The starting design is an 87-residue helical minibinder that lays its first and third helices against a DUF2087 domain-containing protein from Bacillales.

Target sequence: MYIEKFHFTEEERKKTIEAFIKNGVLRELPSKEKRKVIILLELIKKFEEGSSYSEKEVNEIIKNFYKDFAILRRYLVDYQLLERSKDCSSYWINSSLAIKNITN

Starting binder sequence: SQEALNALAQALWDLEGKLIEIDFGIKSAEMAKEAIKEAQKIIDALKEIKNSSKSKSIRKLAQSKIENAENAKEIFERLYEKYKAQQ

Predicted structure:
């Protein structure tokens, strides 16, 4: 899984969150890839494992976090945190993801 | 056929992906103005797929992608006004 290549300390995670997220809202996208991964791992926590979402439902969840929701939805898929059906009718958390171990 | 439907869905995904590549680098009024033009080209291509498809599922997906692209275009328009005001 693509995100398994990225390693960061709890201090690195906290610094990135503090710098880029205020009051639960992402202020801007980080340019450095490790920082993007940290942000995406925070965002994926808003989704429930075992649930299936329409594209509209995914967009609404992301919109509460960042107004430019399409870029983040695409990143969640490209970084293999979220999977989609070939026809984009449904999205779900990647079932092979050990999210608790990475984000805790 | 399902292969044809999957190919159209992939084309719609790829068009949205071009929009996202444009979004990442906007740092000036000139870049925002160009992004607005490119977003409109993408919207037009999405509408062409929607209008030419007999598949209800493809038309529904295309409409969703059009709405996403219109939202991005509005963001680029706000960025243009922001950077223009700083000149």
């Amino acid at each position: 899984m693509y995100i398994e290549k990225f390693h960061f300390t709890e201090e690195e995670r906290k610094k990135t969150i503090e710098a880029f997220i205020k009051n639960g809202v992402l202020r801007e996208l980080p340019s450095k890839e490790k920082r993007k991964v940290i942000i995406l791992l925070e965002l994926i926590k808003k989704f429930e494992e075992g649930s299936s979402y329409s594209e509209k439902e995914v967009n609404e969840i992301i919109k509460n976090f960042y107004k430019d929701f399409a870029i983040l939805r695409r990143y969640l898929v490209d970084y293999q945190l979220l999977e989609r059906s070939k026809d984009c009718s449904s999205y779900w958390i990647n079932s092979s993801l050990a999210i608790k171990n990475i984000t805790n | 056929s399902q292969e044809a439907l999957n190919a159209l869905a992939q084309a719609l995904w790829d068009l949205e992906g071009k929009l996202i590549e444009i979004d990442f680098g906007i740092k000036s009024a000139e870049m925002a103005k160009e992004a607005i033009k490119e977003a409109q080209k993408i919207i037009d291509a999405l509408k062409e797929i929607k209008n030419s498809s007999k598949s209800k599922s493809i038309r529904k997906l295309a409409q969703s992608k059009i709405e996403n692209a219109e939202n991005a275009k509005e963001i680029f328009e706000r960025l243009y006004e922001k950077y223009k005001a700083q000149q």

On binder helix 1, Trp13 rests against target Arg74, Val77, Arg84 and Cys88, Glu16 forms a salt bridge with target Arg73, and Ile20 covers target Ala70, Ile71 and Arg74. Binder Asn6 and Ala9 meet the target's Lys86–Cys88 loop. On helix 3, Ser64, Lys65 and Asn68 make polar contacts with target Glu55.

All structures and binding changes here are computational predictions, not measurements. Each round mutates the template, the best binder so far, and its mutations are discarded unless stated otherwise.

## Round 1: position 17

Mutating glycine 17 to aspartate is predicted to be harmful. Both residues only graze target Arg74, but binder Trp13 loses its packing and backbone hydrogen bond with that arginine, which now pairs with binder Glu21. The added side chain may shift how helix 1 sits.

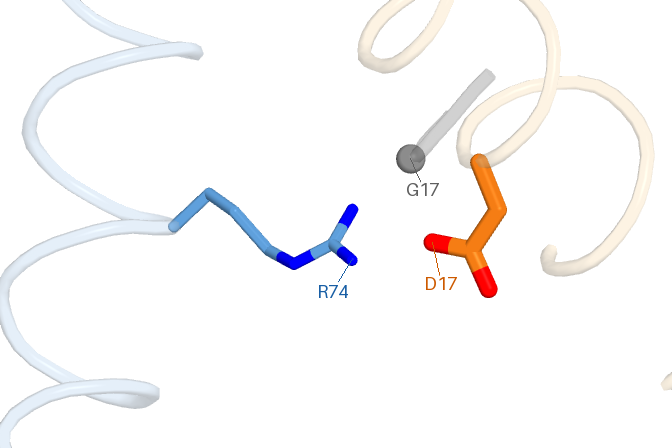
Glycine 17 (gray) to aspartate (orange) is shown beside target Arg74 (blue). Each close-up shows one of several predicted models, with close polar atoms joined by dashes; the text counts only contacts that most of the models share.

## Round 2: position 16

Changing glutamate 16 to aspartate is expected to hurt. The salt bridge to target Arg73 survives, but binder Trp13 and Ile20 lose contact with target Cys88 and Ala70, respectively. The shorter acid perhaps reaches its partner at the expense of nearby packing.

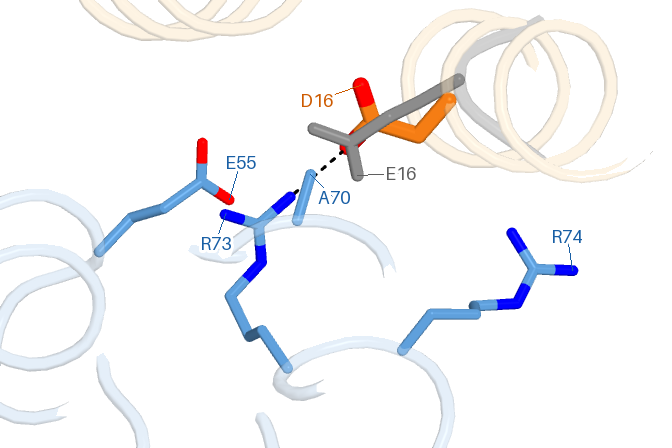
Glutamate 16 to aspartate is shown with target Glu55, Ala70, Arg73 and Arg74.

## Round 3: positions 16, 20 and 68

With glutamate 16 to leucine, isoleucine 20 to tyrosine and asparagine 68 to histidine, computed binding goes down sharply. The variant cannot be placed reliably. Leucine cannot replace the salt bridge to target Arg73, although any of the three mutations could contribute.

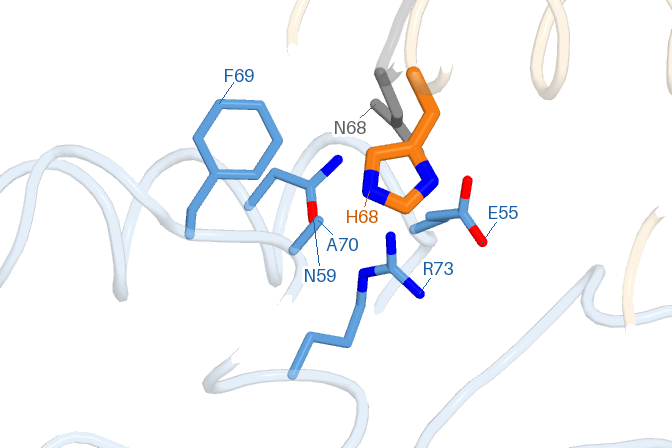
Asparagine 68 to histidine is overlaid on the template pose near target Glu55, Asn59 and Phe69.

## Round 4: positions 16, 20 and 24

Combining glutamate 16 to glutamine, isoleucine 20 to leucine and phenylalanine 24 to tyrosine is predicted to impair binding severely. No dependable arrangement emerges. The mutations look conservative, but glutamine lacks the charge that complements target Arg73, which may explain part of the loss.

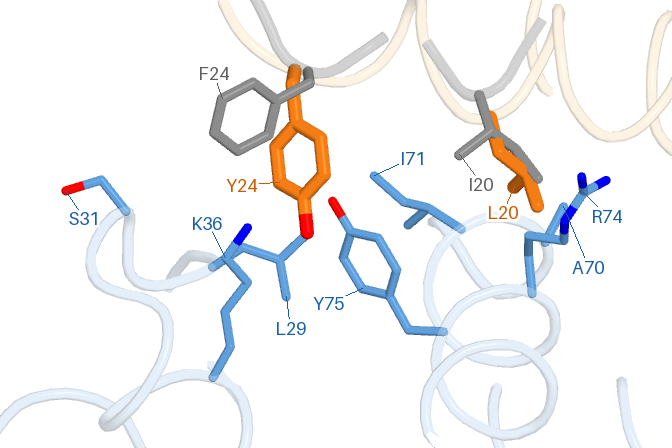
Isoleucine 20 to leucine and phenylalanine 24 to tyrosine are overlaid on the template pose near target Ile71, Arg74 and Tyr75.

## Round 5: positions 23 and 61

The modelled interaction gets weaker with aspartate 23 to tyrosine and leucine 61 to arginine. The new contacts are uncertain. An acid near target Asp68 disappears, but replacing the leucine against target Cys88 with a long, charged side chain may outweigh any relief.

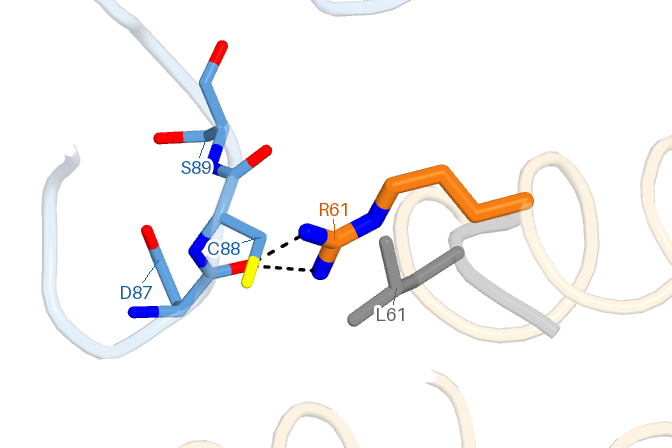
Leucine 61 to arginine is shown with target Asp87, Cys88 and Ser89.

## Round 6: position 16

Mutating glutamate 16 to alanine is predicted to be very harmful. Removing this carboxylate alone leaves the binder's placement unresolved. Since aspartate retains the charge and costs less, the salt bridge to target Arg73 appears to anchor the interface.

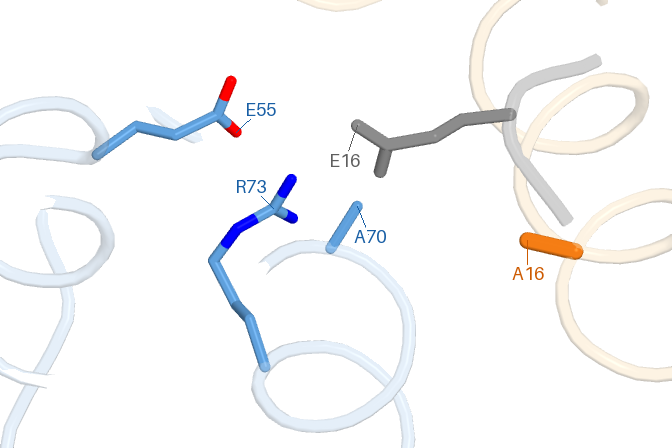
Glutamate 16 to alanine is overlaid on the template pose near target Glu55, Ala70 and Arg73.

## Round 7: position 9

Changing alanine 9 to glycine is expected to help greatly. The methyl group that lay against target Asp87 is gone, and binder Gln2 and Gln10 gain hydrogen bonds to target Asp87 and Arg84, respectively. Although some packing is lost elsewhere, the extra room plausibly lets helix 1 settle against the loop. Gly9 enters the template.

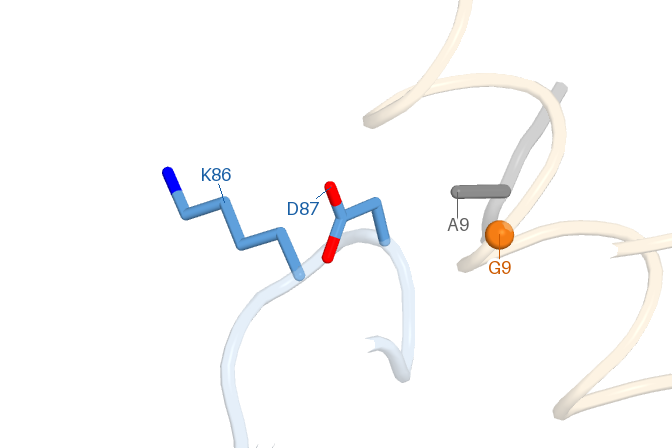
Alanine 9 to glycine is shown with target Lys86 and Asp87.

## Round 8: positions 17 and 65

With glycine 17 to asparagine and lysine 65 to glutamine, the modelled interaction gets much weaker. Asn17 gains a hydrogen bond to target Arg74, but Gln65 gives up the salt bridge to target Glu55 and the contact with Cys88. Either the lost charge pair or added bulk at position 17 could be responsible.

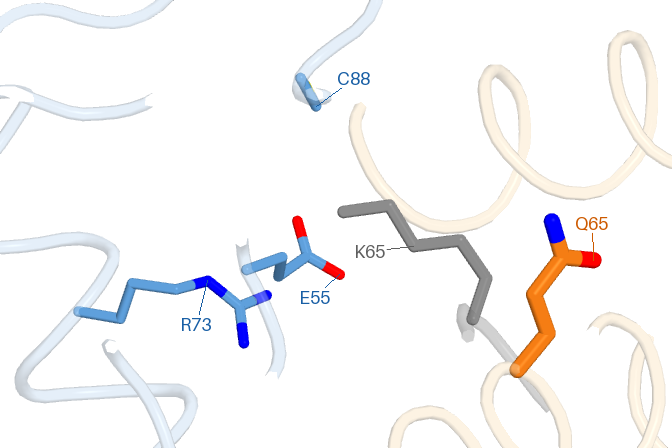
Lysine 65 to glutamine is shown with target Glu55, Arg73 and Cys88.

## Round 9: positions 23 and 64

Pairing aspartate 23 to lysine with serine 64 to threonine is predicted to improve binding. Lys23 turns a likely repulsion from target Asp68 into a salt bridge, while Thr64 trades a hydrogen bond to target Glu55 for packing. The charge reversal is an appealing explanation, but neither mutation is tested alone. Both are carried forward.

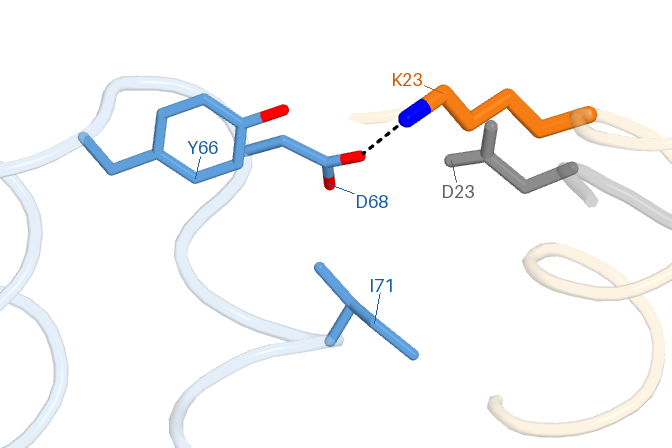
Aspartate 23 to lysine is shown with target Tyr66, Asp68 and Ile71.

## Round 10: position 71

Mutating asparagine 71 to glutamate makes computed binding go down. The asparagine, on helix 3, hydrogen-bonds to the backbone of target Lys67 and leans on Phe69, whereas glutamate finds no lasting partner. Its charge may be unwelcome near target Asp68.

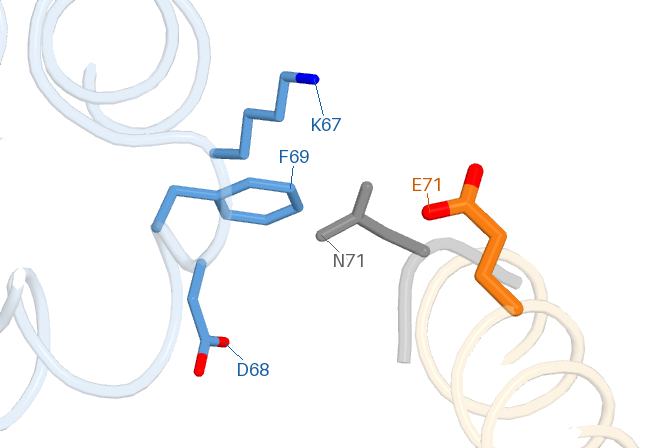
Asparagine 71 to glutamate is shown with target Lys67, Asp68 and Phe69.

## Round 11: positions 9, 20 and 68

Together, glycine 9 to lysine, isoleucine 20 to lysine and asparagine 68 to threonine are expected to hurt badly. The complex is too uncertain to assign contacts. Lys9 may crowd the target loop, and Lys20 would bring positive charge to a nonpolar patch beside target Arg74.

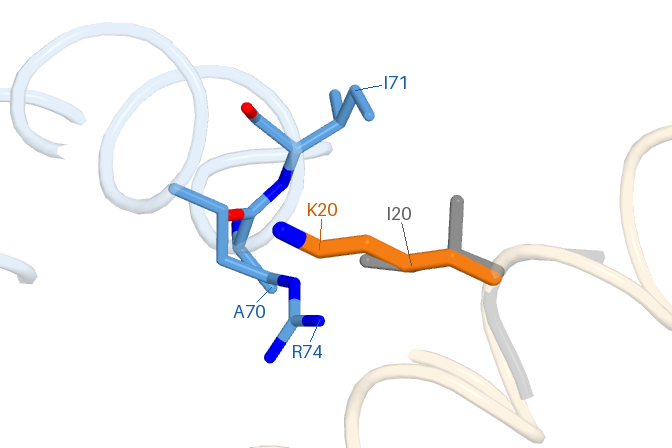
Isoleucine 20 to lysine is overlaid on the template pose near target Ala70, Ile71 and Arg74.

## Round 12: positions 6, 20 and 65

With asparagine 6 to glutamine, isoleucine 20 to arginine and lysine 65 to glutamate, computed binding falls steeply. No trustworthy placement results. In the template geometry, Arg20 would face target Arg74 and Glu65 would face target Glu55, suggesting repulsion on both helices.

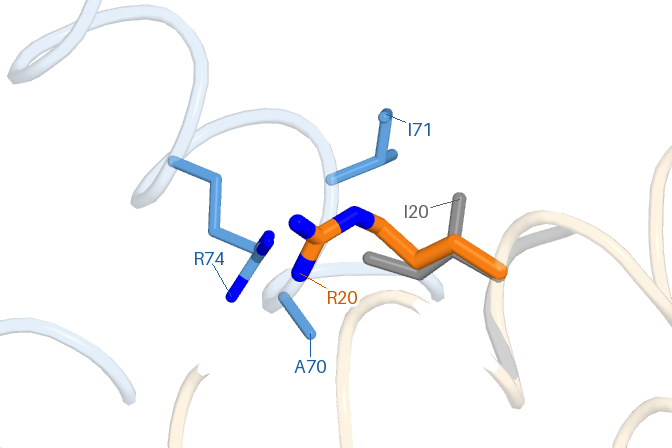
Isoleucine 20 to arginine is overlaid on the template pose near target Ala70, Ile71 and Arg74.

## Round 13: positions 11, 49 and 71

Combining alanine 11 to methionine, isoleucine 49 to valine and asparagine 71 to glutamate is predicted to be harmful. Positions 11 and 49 stay off the interface. Glu71 keeps contact with target Phe69 and pairs with Lys63, but loses the hydrogen bond to Lys67. The result echoes round 10, so the glutamate is the likeliest cause despite its salt bridge.

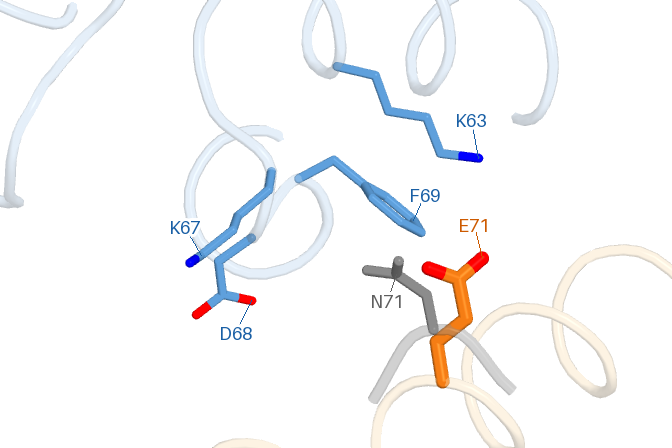
Asparagine 71 to glutamate is shown with target Lys63, Lys67, Asp68 and Phe69.

## Round 14: positions 10, 11 and 24

With glutamine 10 to glutamate, alanine 11 to phenylalanine and phenylalanine 24 to leucine, the modelled interaction gets stronger. Where Gln10 only brushes the target, Glu10 forms a salt bridge with Arg84 and lies against Lys86, with a hydrogen bond between their backbones. Phe11 makes no persistent target contact, and Leu24 preserves the contact with target Ile71. The contacts point to Glu10, though its effect is not isolated. All three join the template.

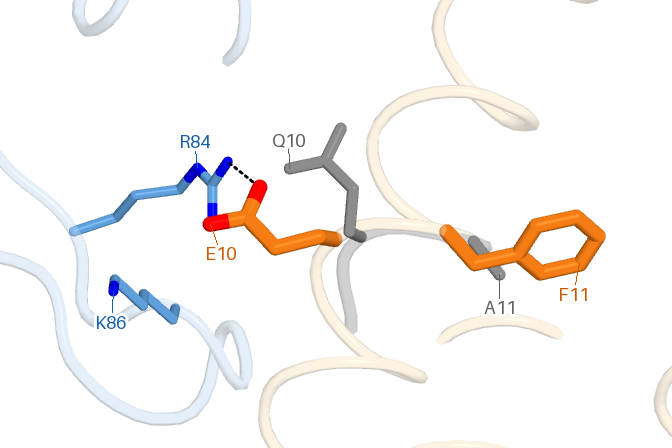
Glutamine 10 to glutamate and alanine 11 to phenylalanine are shown with target Arg84 and Lys86.

## Round 15: position 71

Changing asparagine 71 to alanine is predicted to be harmless, with no gain. Alanine still touches target Phe69, so the lost hydrogen bond to the Lys67 backbone seems dispensable.

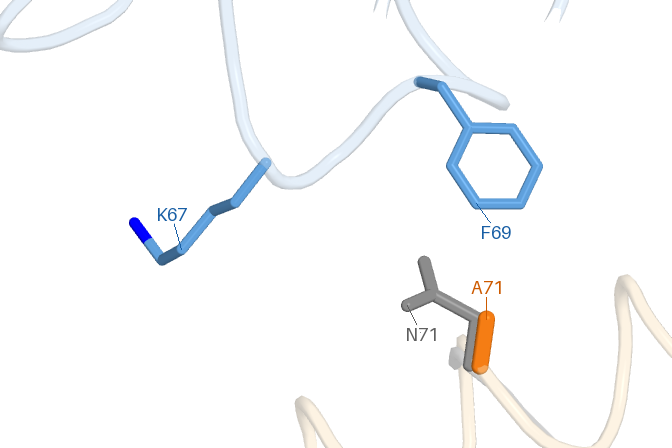
Asparagine 71 to alanine is shown with target Lys67 and Phe69.

## Round 16: position 71

Mutating asparagine 71 to arginine leaves computed binding about the same. Arginine retains both contacts and adds packing against target Lys67. With small and large residues tolerated, glutamate's penalty probably reflects charge more than size.

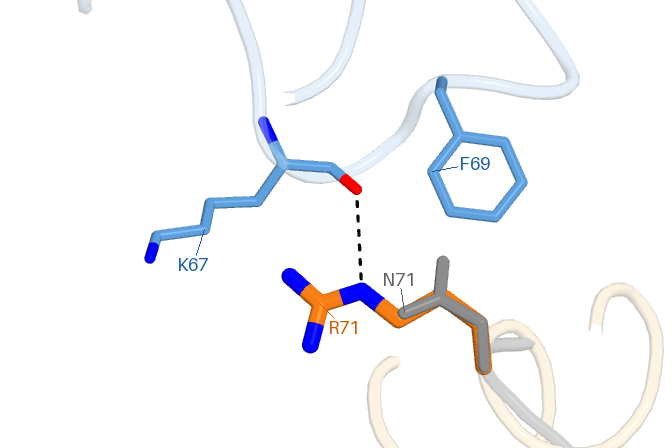
Asparagine 71 to arginine is shown with target Lys67 and Phe69.

## Round 17: positions 13, 16 and 75

Together, tryptophan 13 to aspartate, glutamate 16 to valine and isoleucine 75 to valine are predicted to impair binding greatly. The binder's position becomes uncertain. Both the ring spanning target Arg74, Val77 and Arg84 and the acid facing Arg73 are removed. Losing that acid alone is very costly in round 6, so the tryptophan's share is unknown.

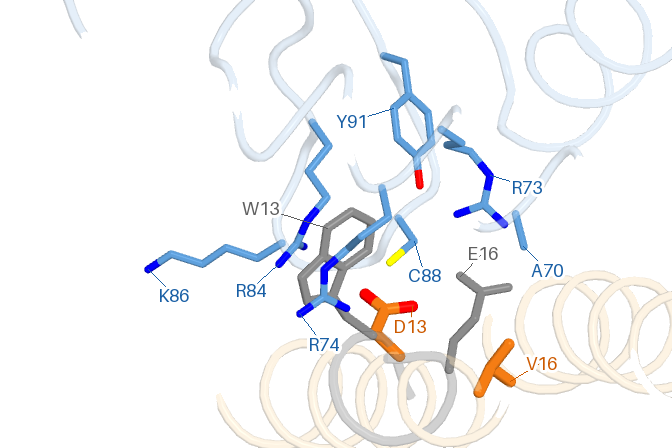
Tryptophan 13 to aspartate and glutamate 16 to valine are overlaid on the template pose near target Arg73, Arg74 and Arg84.

## Round 18: positions 67 and 68

Pairing glutamate 67 to alanine with asparagine 68 to valine is expected to make little difference. Position 67 is peripheral, and Val68 only skims the surface where asparagine hydrogen-bonds to target Glu55 and Asn59. Those bonds appear nonessential, unless Ala67 offsets their loss.

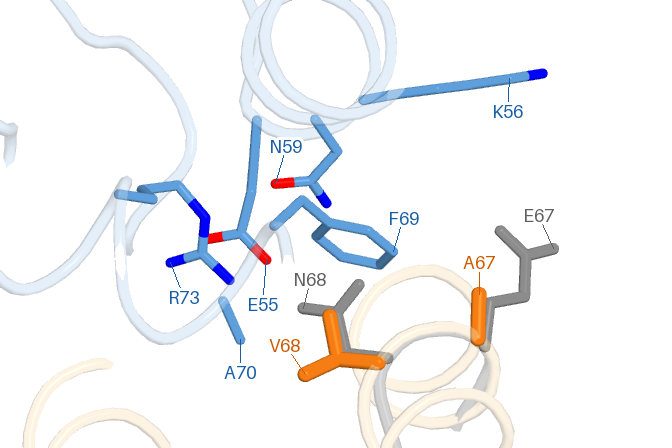
Glutamate 67 to alanine and asparagine 68 to valine are shown with target Glu55, Lys56, Asn59 and Phe69.

## The final design

The best design is the template from round 14, predicted to bind far better than the start. It carries Gly9, Glu10, Phe11, Lys23, Leu24 and Thr64.

Final binder sequence: SQEALNALGEFLWDLEGKLIEIKLGIKSAEMAKEAIKEAQKIIDALKEIKNSSKSKSIRKLAQTKIENAENAKEIFERLYEKYKAQQ

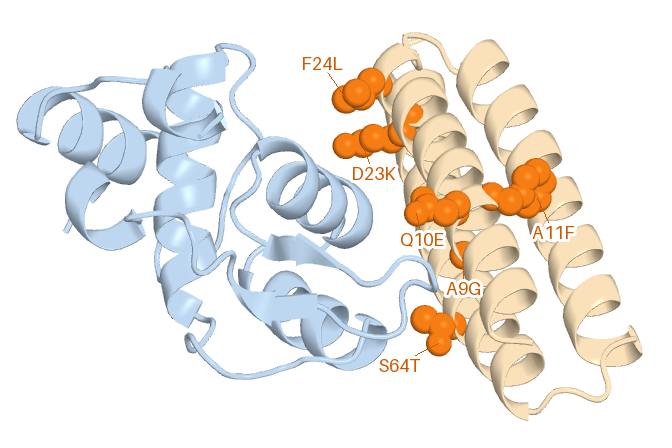
The final complex shows the target in pale blue, the binder in pale orange and the side chains that differ from the start as orange spheres.

The predictions favor a binder that matches the target's charges around a nonpolar center. The clearest requirement is an acid at position 16 for target Arg73, with glutamate preferred to aspartate. Beside it, aromatic Trp13 and aliphatic Ile20 cover the surface around target Ile71, Arg74 and Val77. The favored design also pairs binder Glu10 with target Arg84, Lys23 with Asp68, and Lys65 with Glu55, although these positions, like 13 and 20, are changed only in combinations. Glycine is strongly favored over alanine at position 9, facing the target loop, and is best retained at 17.

Position 71, and probably 68, allow more freedom. The predictions argue against a neutral residue at 16, added bulk at 9 or 17, and an acid at 71. Less directly, they also disfavor positive charge at 20 and the loss of positive charge at 65.